User: The target is the heme-degrading monooxygenase IsdG from Bacillales: MVIVQNKTLITKGNGDLLVERFNKVGQIEHAEGFLGLEVLTNMKSKEQDEIVISTRWESKDDFYLWTKSQAFRDAHSGKNKRPDYIIGNEVSFFSVDVVRMPIAQAL

The starting design is a 94-residue minibinder: SIEEFLSQLFDDEELIERLLEALDYMEYYADQFIAIYEAFGESDEEIHDYLVEMFADWLYEDFGDEIDDEQMEELEEAIEEMVYERIQAYRRRR

Folding the sequences together gives this model.
């Protein structure tokens, strides 16, 4: 199980504009091995807003195949202009080695 | 420059501006996808060929009704050069 994070740096005060773009179900929810998407705001950022798009997958190959899929291409089609509020981004990959659940869910 | 290149192919200033914005956005995505696909062990050639194909598809979808076949071929060549340069820039940082 893996987590892929796209950390996006946003002009100060505009992080909610990126967050709002993810308030709708997309094509990624139909992808094989997709386990969830979370949009995270770094609460300690001061000079820039920092938004992390975090996706969880059964395997790294599931994410890789999603990036090669027609659904991925279609989701990016028709986006002709980079939003003015995006400063930059960094993609990180994490292996999920240990998961601990609350007792009520583990039962 | 890319502006000079587009001005040689097109007369419509609004279309040129839209193409400049689209190519900038493709460059932004290229940097992300190069980092992703390199992490999965793809060669520079594999990355280049795939990104060029993907960006050409986006170009056809968004501008296919506004651009003739010769203009589209020239834009595809510009995309090939941009993707190649982005891969070289990635390698210089590593």
């Amino acid at each position: 199980m893996v987590i892929v994070q796209n950390k996006t740096l946003i002009t100060k005060g505009n992080g909610d504009l990126l967050v709002e773009r993810f308030n709708k179900v997309g094509q990624i929810e139909h992808a094989e091995g997709f386990l969830g998407l979370e949009v995270l705001t770094n609460m300690k950022s001061k000079e820039q807003d920092e938004i992390v798009i975090s996706t969880r997958w059964e395997s790294k190959d599931d994410f890789y195949l999603w990036t090669k899929s027609q659904a991925f291409r279609d989701a990016h089609s028709g986006k002709n202009k980079r939003p003015d509020y995006i400063i930059g981004n960094e993609v990180s990959f994490f292996s999920v080695d240990v998961v601990r659940m609350p007792i009520a869910q583990a039962l | 420059s890319i502006e000079e290149f587009l001005s040689q192919l097109f007369d419509d200033e609004e279309l040129i501006e839209r193409l400049l914005e689209a190519l900038d956005y493709m460059e932004y995505y290229a940097d992300q996808f190069i980092a992703i696909y390199e992490a999965f062990g793809e060669s520079d050639e594999e990355i280049h060929d795939y990104l060029v194909e993907m960006f050409a598809d986006w170009l056809y979808e968004d501008f296919g009704d506004e651009i003739d076949d010769e203009q589209m071929e020239e834009l595809e060549e510009a995309i090939e050069e941009m993707v190649y340069e982005r891969i070289q820039a990635y390698r210089r940082r590593r």

How does it sit?

Model: All structures and outcomes here are model predictions, and experiments might show something different. The binder docks through its second and third helices. On helix 2, Tyr25 lies along the target's loop from Lys79 to Pro83, Gln32 hydrogen-bonds to target strand residues Asn6 and Asn89, and Phe33, Ile36, Tyr37 and Phe40 cover a patch including the target's Phe63, Tyr64, Phe72 and Phe93. Helix 3 meets the target's Lys68, Arg73, His76 and Ser77.

User: True or false: D24Q+Y25Q+Y29T binds less tightly than the starting design.

Model: True, it is predicted to bind less tightly. Gln24 loses the salt bridge to target Arg82. Gln25 touches only Lys81 and the Arg82 backbone, where tyrosine covered the target's loop. Thr29 trades packing on target His76 for a backbone hydrogen bond and contact with Ser77. The new polar contacts apparently cannot compensate.

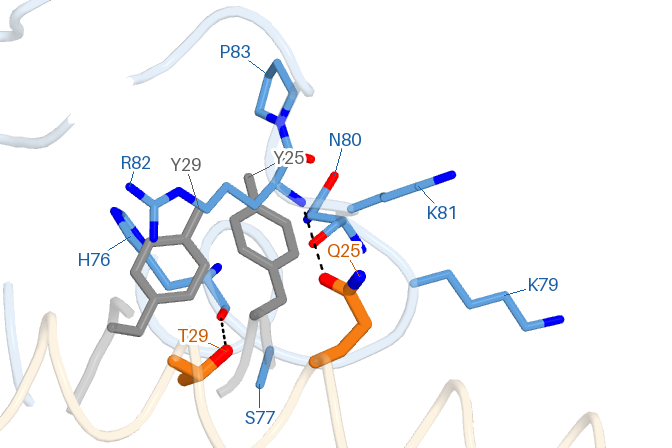
Y25Q and Y29T beside target His76, Ser77 and Lys79 to Pro83, with old side chains gray, new ones orange and target residues blue. Throughout, dashed lines are the polar contacts of just the one model drawn; some don't hold up in repeat predictions, and the text doesn't count them.

User: Is D24L+Y25W+Y50Q predicted to be the better binder?

Model: No, predicted worse. Leucine cannot form the salt bridge to target Arg82, and Trp25, despite its size, reaches only Arg82 and Pro83. Gln50 replaces packing on target Lys68 and Arg73 with a hydrogen bond to Lys68. Any of these could be responsible.

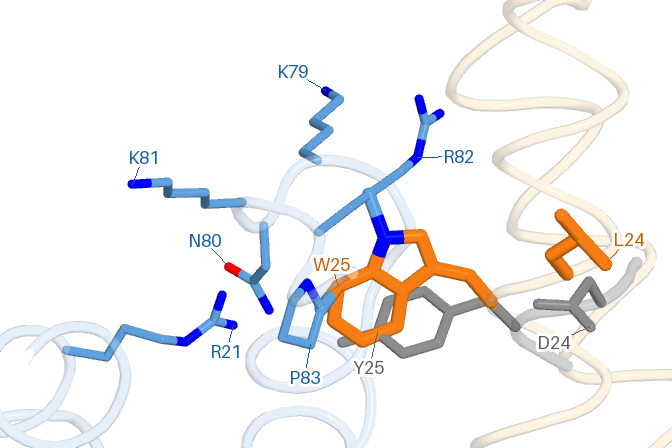
Y25W and D24L beside target Lys79 to Pro83.

User: Tell me if Y37W compromises binding.

Model: It doesn't; predicted binding strengthens. Like tyrosine, this helix 2 tryptophan packs on the target's Tyr64, Thr67 and Lys68 and hydrogen-bonds to Thr67, though a bond to that residue's backbone goes. The broader ring may cover the patch better. This becomes the best design so far.

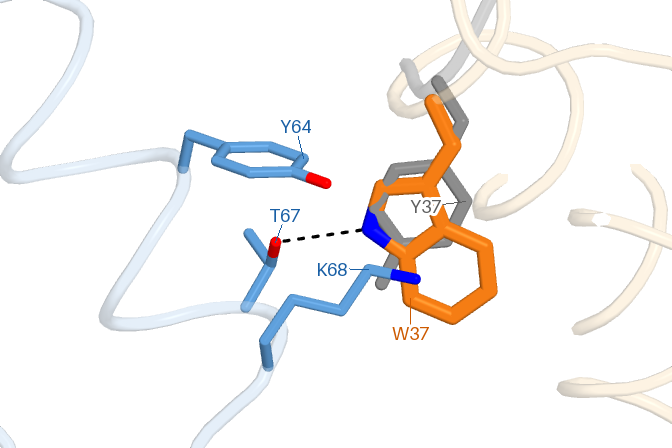
Y37W beside target Tyr64, Thr67 and Lys68.

User: Does binding get worse or better with Y50N?

Model: Worse, the predictions say. On helix 3, Asn50 hydrogen-bonds to target Arg73 but gives up tyrosine's packing on Lys68. A ring against the lysine's hydrocarbon stem seems worth more than that bond.

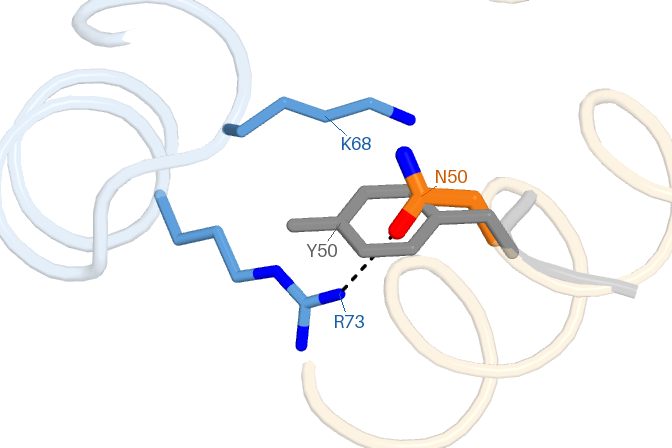
Y50N beside target Lys68 and Arg73.

User: Does E61S compromise recognition of the target?

Model: No, predicted recognition is about the same. In the best design so far, Glu61 only grazes target Ser77, so serine's lack of a stable contact probably costs little. The mutation is not kept.

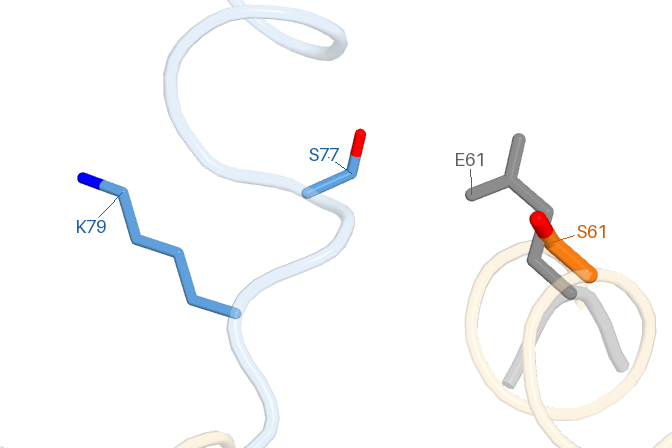
E61S beside target Ser77 and Lys79.

User: True or false: A39W would outperform the best design so far.

Model: False, a tie is predicted. Alanine skims target Phe93, while tryptophan reaches Val4, Lys60, Phe63 and Phe93. However, the binder's Phe40 loses target Phe93 and its Glu42 stops packing on Tyr64, so gains and losses may cancel. Ala39 stays.

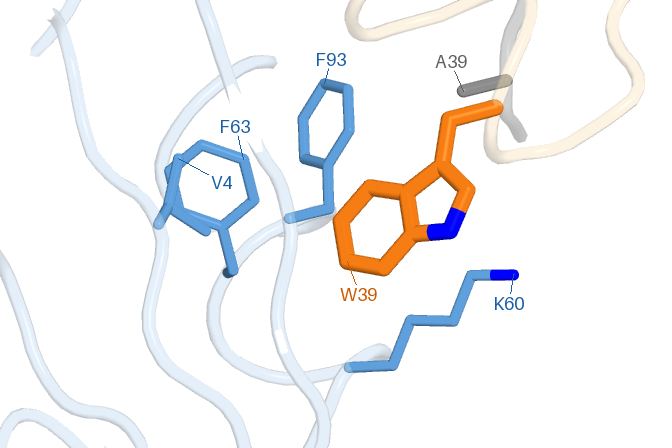
A39W beside target Val4, Lys60, Phe63 and Phe93.

User: True or false: Y28D+W58S+D62N binds less tightly than the best design so far.

Model: True, far less tightly in the prediction. Asp28 gains a salt bridge to target Arg82 but loses tyrosine's packing on Arg82, Ile86 and Asn89. Ser58 abandons target His76 and Ser77, and Asn62 remains marginal. Removing two aromatic side chains is the likely cost.

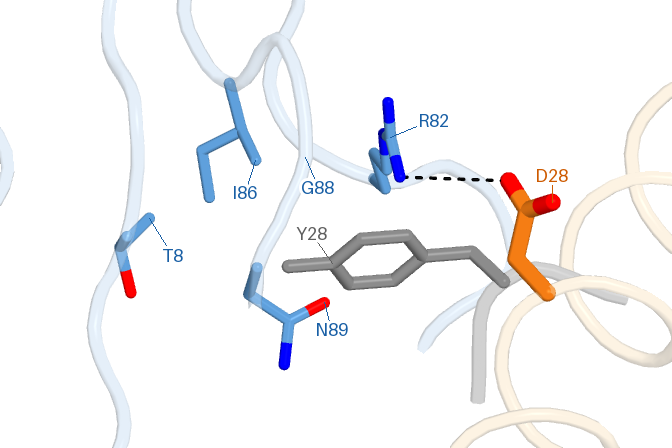
Y28D beside target Arg82, Ile86 and Asn89.

User: Is Y28N alone predicted to be the better binder?

Model: No, predicted far worse. The complex cannot be modelled reliably, so the new contacts are unknown. This single mutation suggests that the binder depends on Tyr28's ring bridging the target's loop, at Arg82 and Ile86, and its strand, at Asn89.

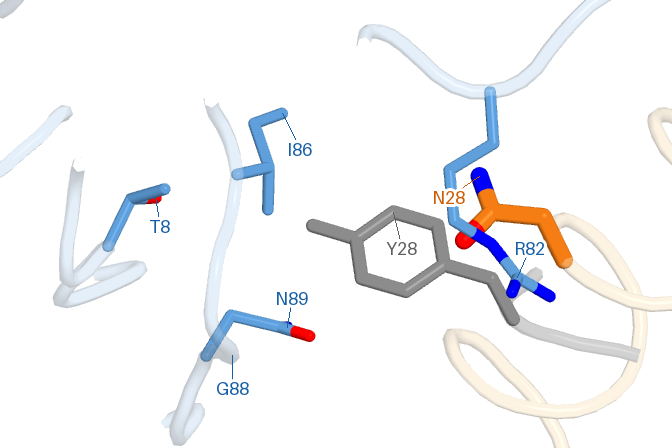
Y28N beside target Arg82, Ile86 and Asn89.

User: Tell me if D62Q compromises binding.

Model: No, predicted binding is intact, but no better. The longer glutamine rests on the target's Gly78 and Lys79, which aspartate only brushed. Contact at this edge seems to add little, and Asp62 stays.

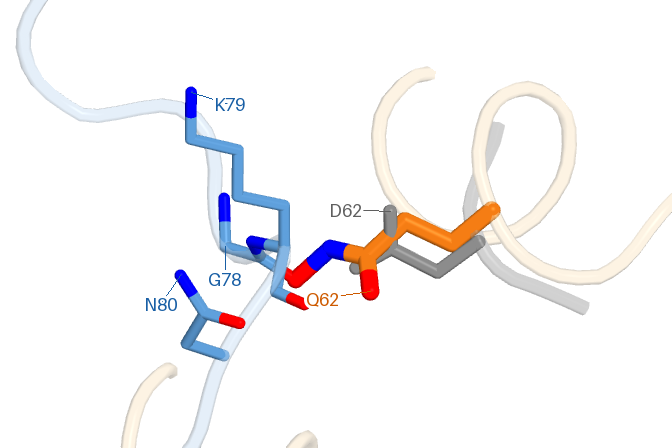
D62Q beside target Gly78, Lys79 and Asn80.

User: Does binding get worse or better with E21A+Y29R+E42R?

Model: Much worse, by prediction. Ala21 loses the salt bridge to target Lys81, and Arg42, in the binder's loop, keeps target Tyr64 but loses the bridge to Lys68. Arg29 still lies against target His76. Removing acids and adding bases plausibly clashes with this positively charged surface.

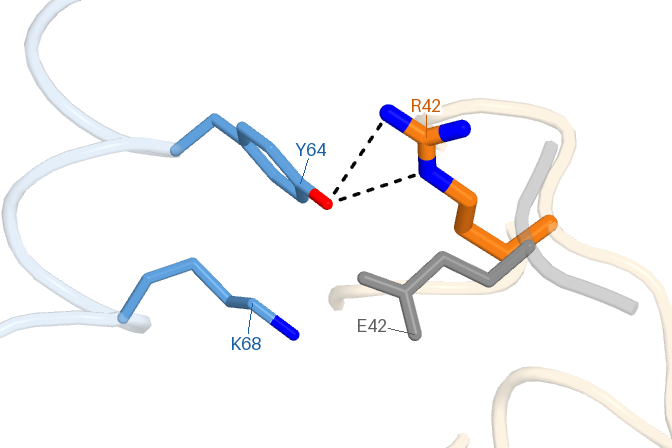
E42R beside target Tyr64 and Lys68.

User: Does E21Q+Y29K+W37R compromise recognition?

Model: Yes, predicted recognition is badly compromised. Gln21 loses the salt bridge to target Lys81, and Arg37 hardly reaches the target's Tyr64 and Lys68, which tryptophan covered. Lys29 adds a hydrogen bond to target His76, but the binder's Glu42 loses its bridge to Lys68. Added positive charge and lost packing may both contribute.

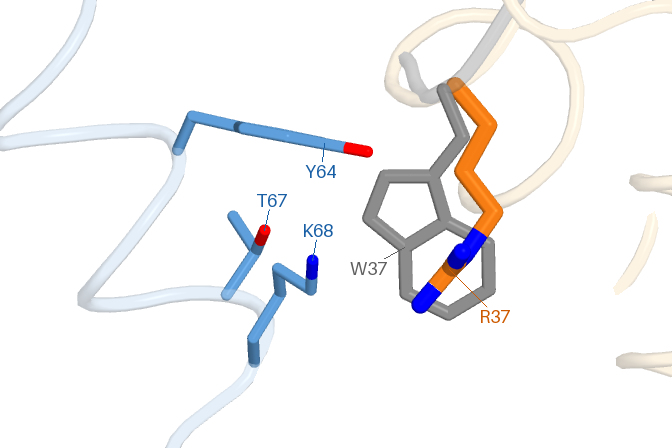
W37R beside target Tyr64, Thr67 and Lys68.

User: True or false: A39G+M54N+D57N would outperform the best design so far.

Model: False, it is predicted to underperform by a wide margin. Asn57 loses the salt bridge to target Arg73, while Asn54 still touches that arginine with a shorter, more polar side chain than methionine. Gly39 gains a backbone hydrogen bond to target Lys60, but glycine tends to loosen helices. Their separate effects are unknown.

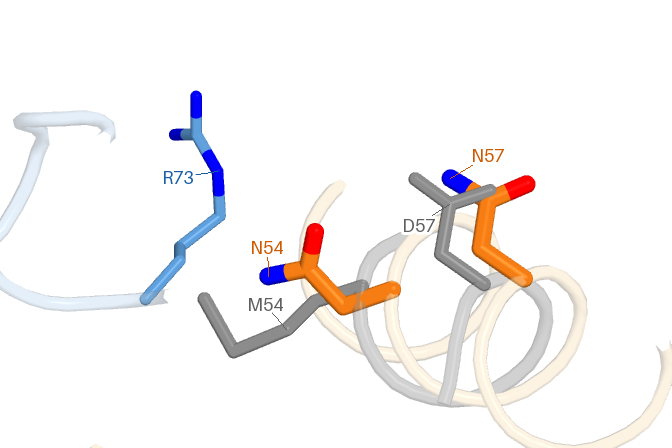
M54N and D57N beside target Arg73.

User: True or false: Q32I+W37R+W58F binds less tightly than the best design so far.

Model: True, weaker binding is predicted. Ile32 cannot make glutamine's hydrogen bonds to the target's Asn6 and Asn89. Arg37 holds only the backbone of target Thr67, and the binder's Glu42 again loses its bridge to Lys68. Phe58 preserves tryptophan's contacts with target His76 and Ser77, so the other two mutations are likelier causes.

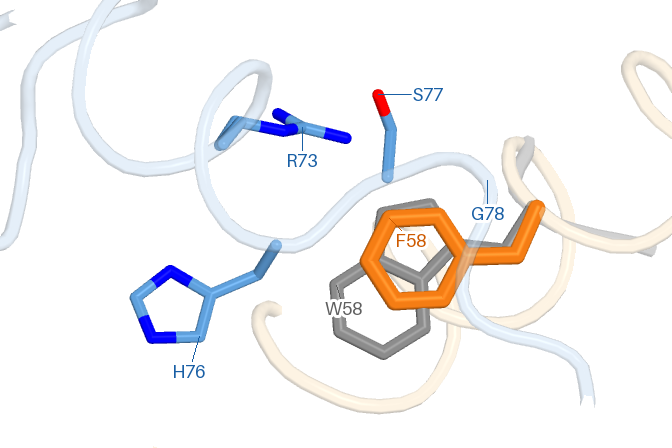
W58F beside target Arg73, His76, Ser77 and Gly78.

User: Is Y28Q+W58Y+D62T predicted to be the better binder?

Model: No, predicted far worse, with no trustworthy bound arrangement to inspect. Losing Tyr28's packing on target Arg82, Ile86 and Asn89 would fit the earlier rounds, but the effects of Tyr58 and Thr62 cannot be separated from it.

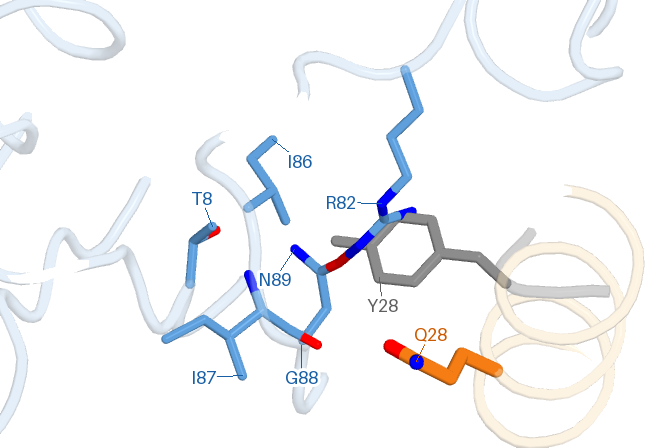
Y28Q beside target Arg82, Ile86 and Asn89.

User: Tell me if W58F alone compromises binding.

Model: It doesn't; it strengthens predicted binding. Phenylalanine keeps the packing on target His76 and Ser77, while the binder's Tyr29 gains contact with target Lys79 and its Tyr50 hydrogen-bonds to Arg73. The smaller ring may let its neighbors settle closer. It joins Y37W in the best design so far.

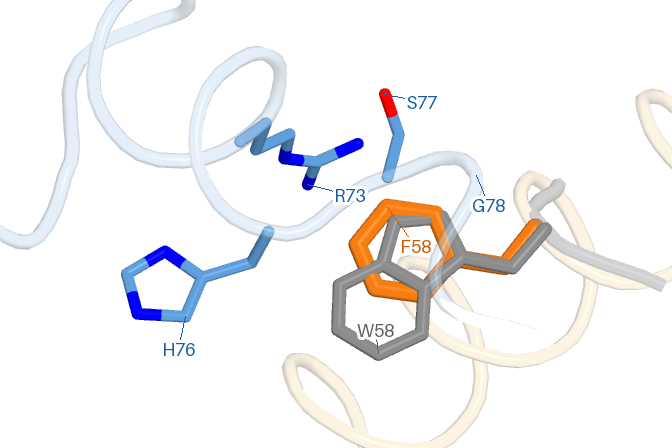
W58F beside target Arg73, His76, Ser77 and Gly78.

User: Does binding get worse or better with A22F+A35V+A39H?

Model: Better, the predictions say, and all three are carried forward. On helix 2, Phe22 grazes target Lys79 and loses alanine's backbone hydrogen bond to Asn80. Val35 newly brushes target Val91 and Phe93, and His39 rests on Phe93 as alanine did. The binder's Tyr29 gains a hydrogen bond to the target's His76 backbone, while Ile36 and Phe40 lose some packing. These contacts do not clearly explain the gain, and no single mutation can take credit.

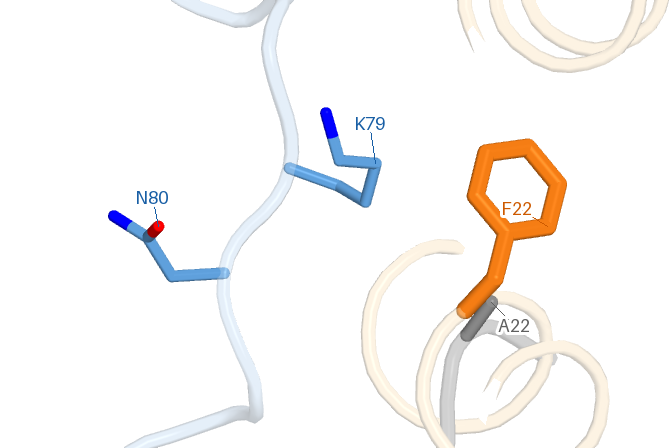
A22F beside target Lys79 and Asn80.

User: Does Y29R+F33N+F40N compromise recognition?

Model: Yes, predicted recognition suffers greatly. Asn33 only skims target Phe72, where phenylalanine covered Phe72 and His76. Asn40 keeps target Tyr64 but loses Lys60 and Phe63. Arg29 adds a hydrogen bond to the target's Lys79 backbone, which apparently cannot offset placing small polar groups against an aromatic surface.

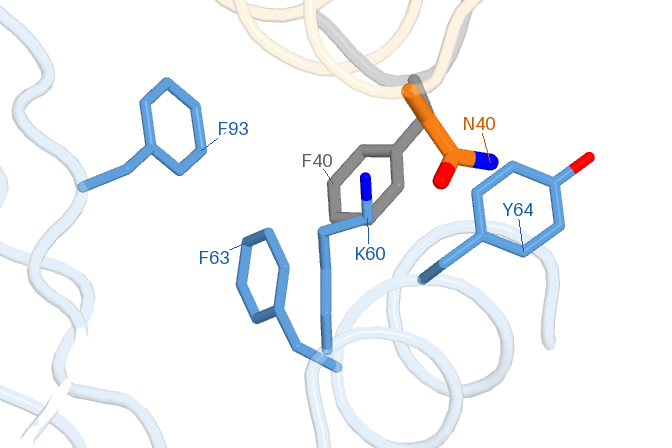
F40N beside target Lys60, Phe63, Tyr64 and Phe93.

User: True or false: F33N alone would outperform the best design so far.

Model: False, it is predicted to fall far short. Asn33 touches target Phe72 but loses His76. The binder also loses hydrogen bonds from Tyr29 to target His76 and from Gln32 to Asn89, plus Glu53's salt bridge to Arg73. Phenylalanine here probably helps seat the surrounding interface.

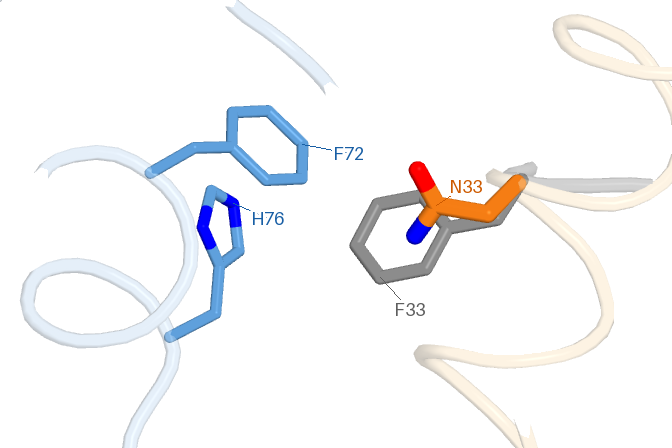
F33N beside target Phe72 and His76.

User: Which design comes out best?

Model: The one carrying A22F+A35V+Y37W+A39H+W58F, predicted to bind far better than the start, with a confidently modelled interface: SIEEFLSQLFDDEELIERLLEFLDYMEYYADQFIVIWEHFGESDEEIHDYLVEMFADFLYEDFGDEIDDEQMEELEEAIEEMVYERIQAYRRRR

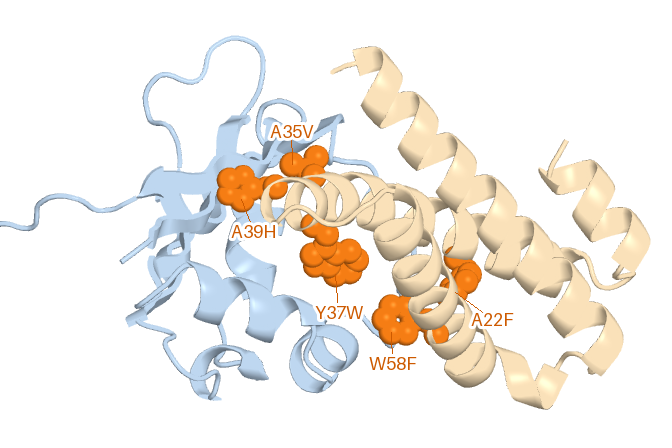
The final complex, with the target pale blue, the binder pale orange and side chains that differ from the start as orange spheres.

User: What does this target want from a binder?

Model: The predictions favor aromatic side chains along both helices. Single mutations support the binder's Tyr28 against target Arg82 and Ile86, Phe33 against Phe72 and His76, and Tyr50 against Lys68. Ring size needs matching to the site: tryptophan is favored at binder position 37, against target Tyr64, Thr67 and Lys68, and phenylalanine at 58, against His76 and Ser77.

Evidence from combined mutations is less direct. It favors keeping the binder's Tyr25, Tyr29 and Phe40 for packing, Gln32 for hydrogen bonds to target Asn6 and Asn89, and acids at 21, 24, 42 and 57 facing the target's lysines and arginines. Phe22, Val35 and His39 are supported only as a group, while binder positions 61 and 62 tolerate the single mutations tried there.

The predictions argue against swapping interface rings for small polar side chains, even when a hydrogen bond or salt bridge appears, and against adding positive charge opposite this basic surface.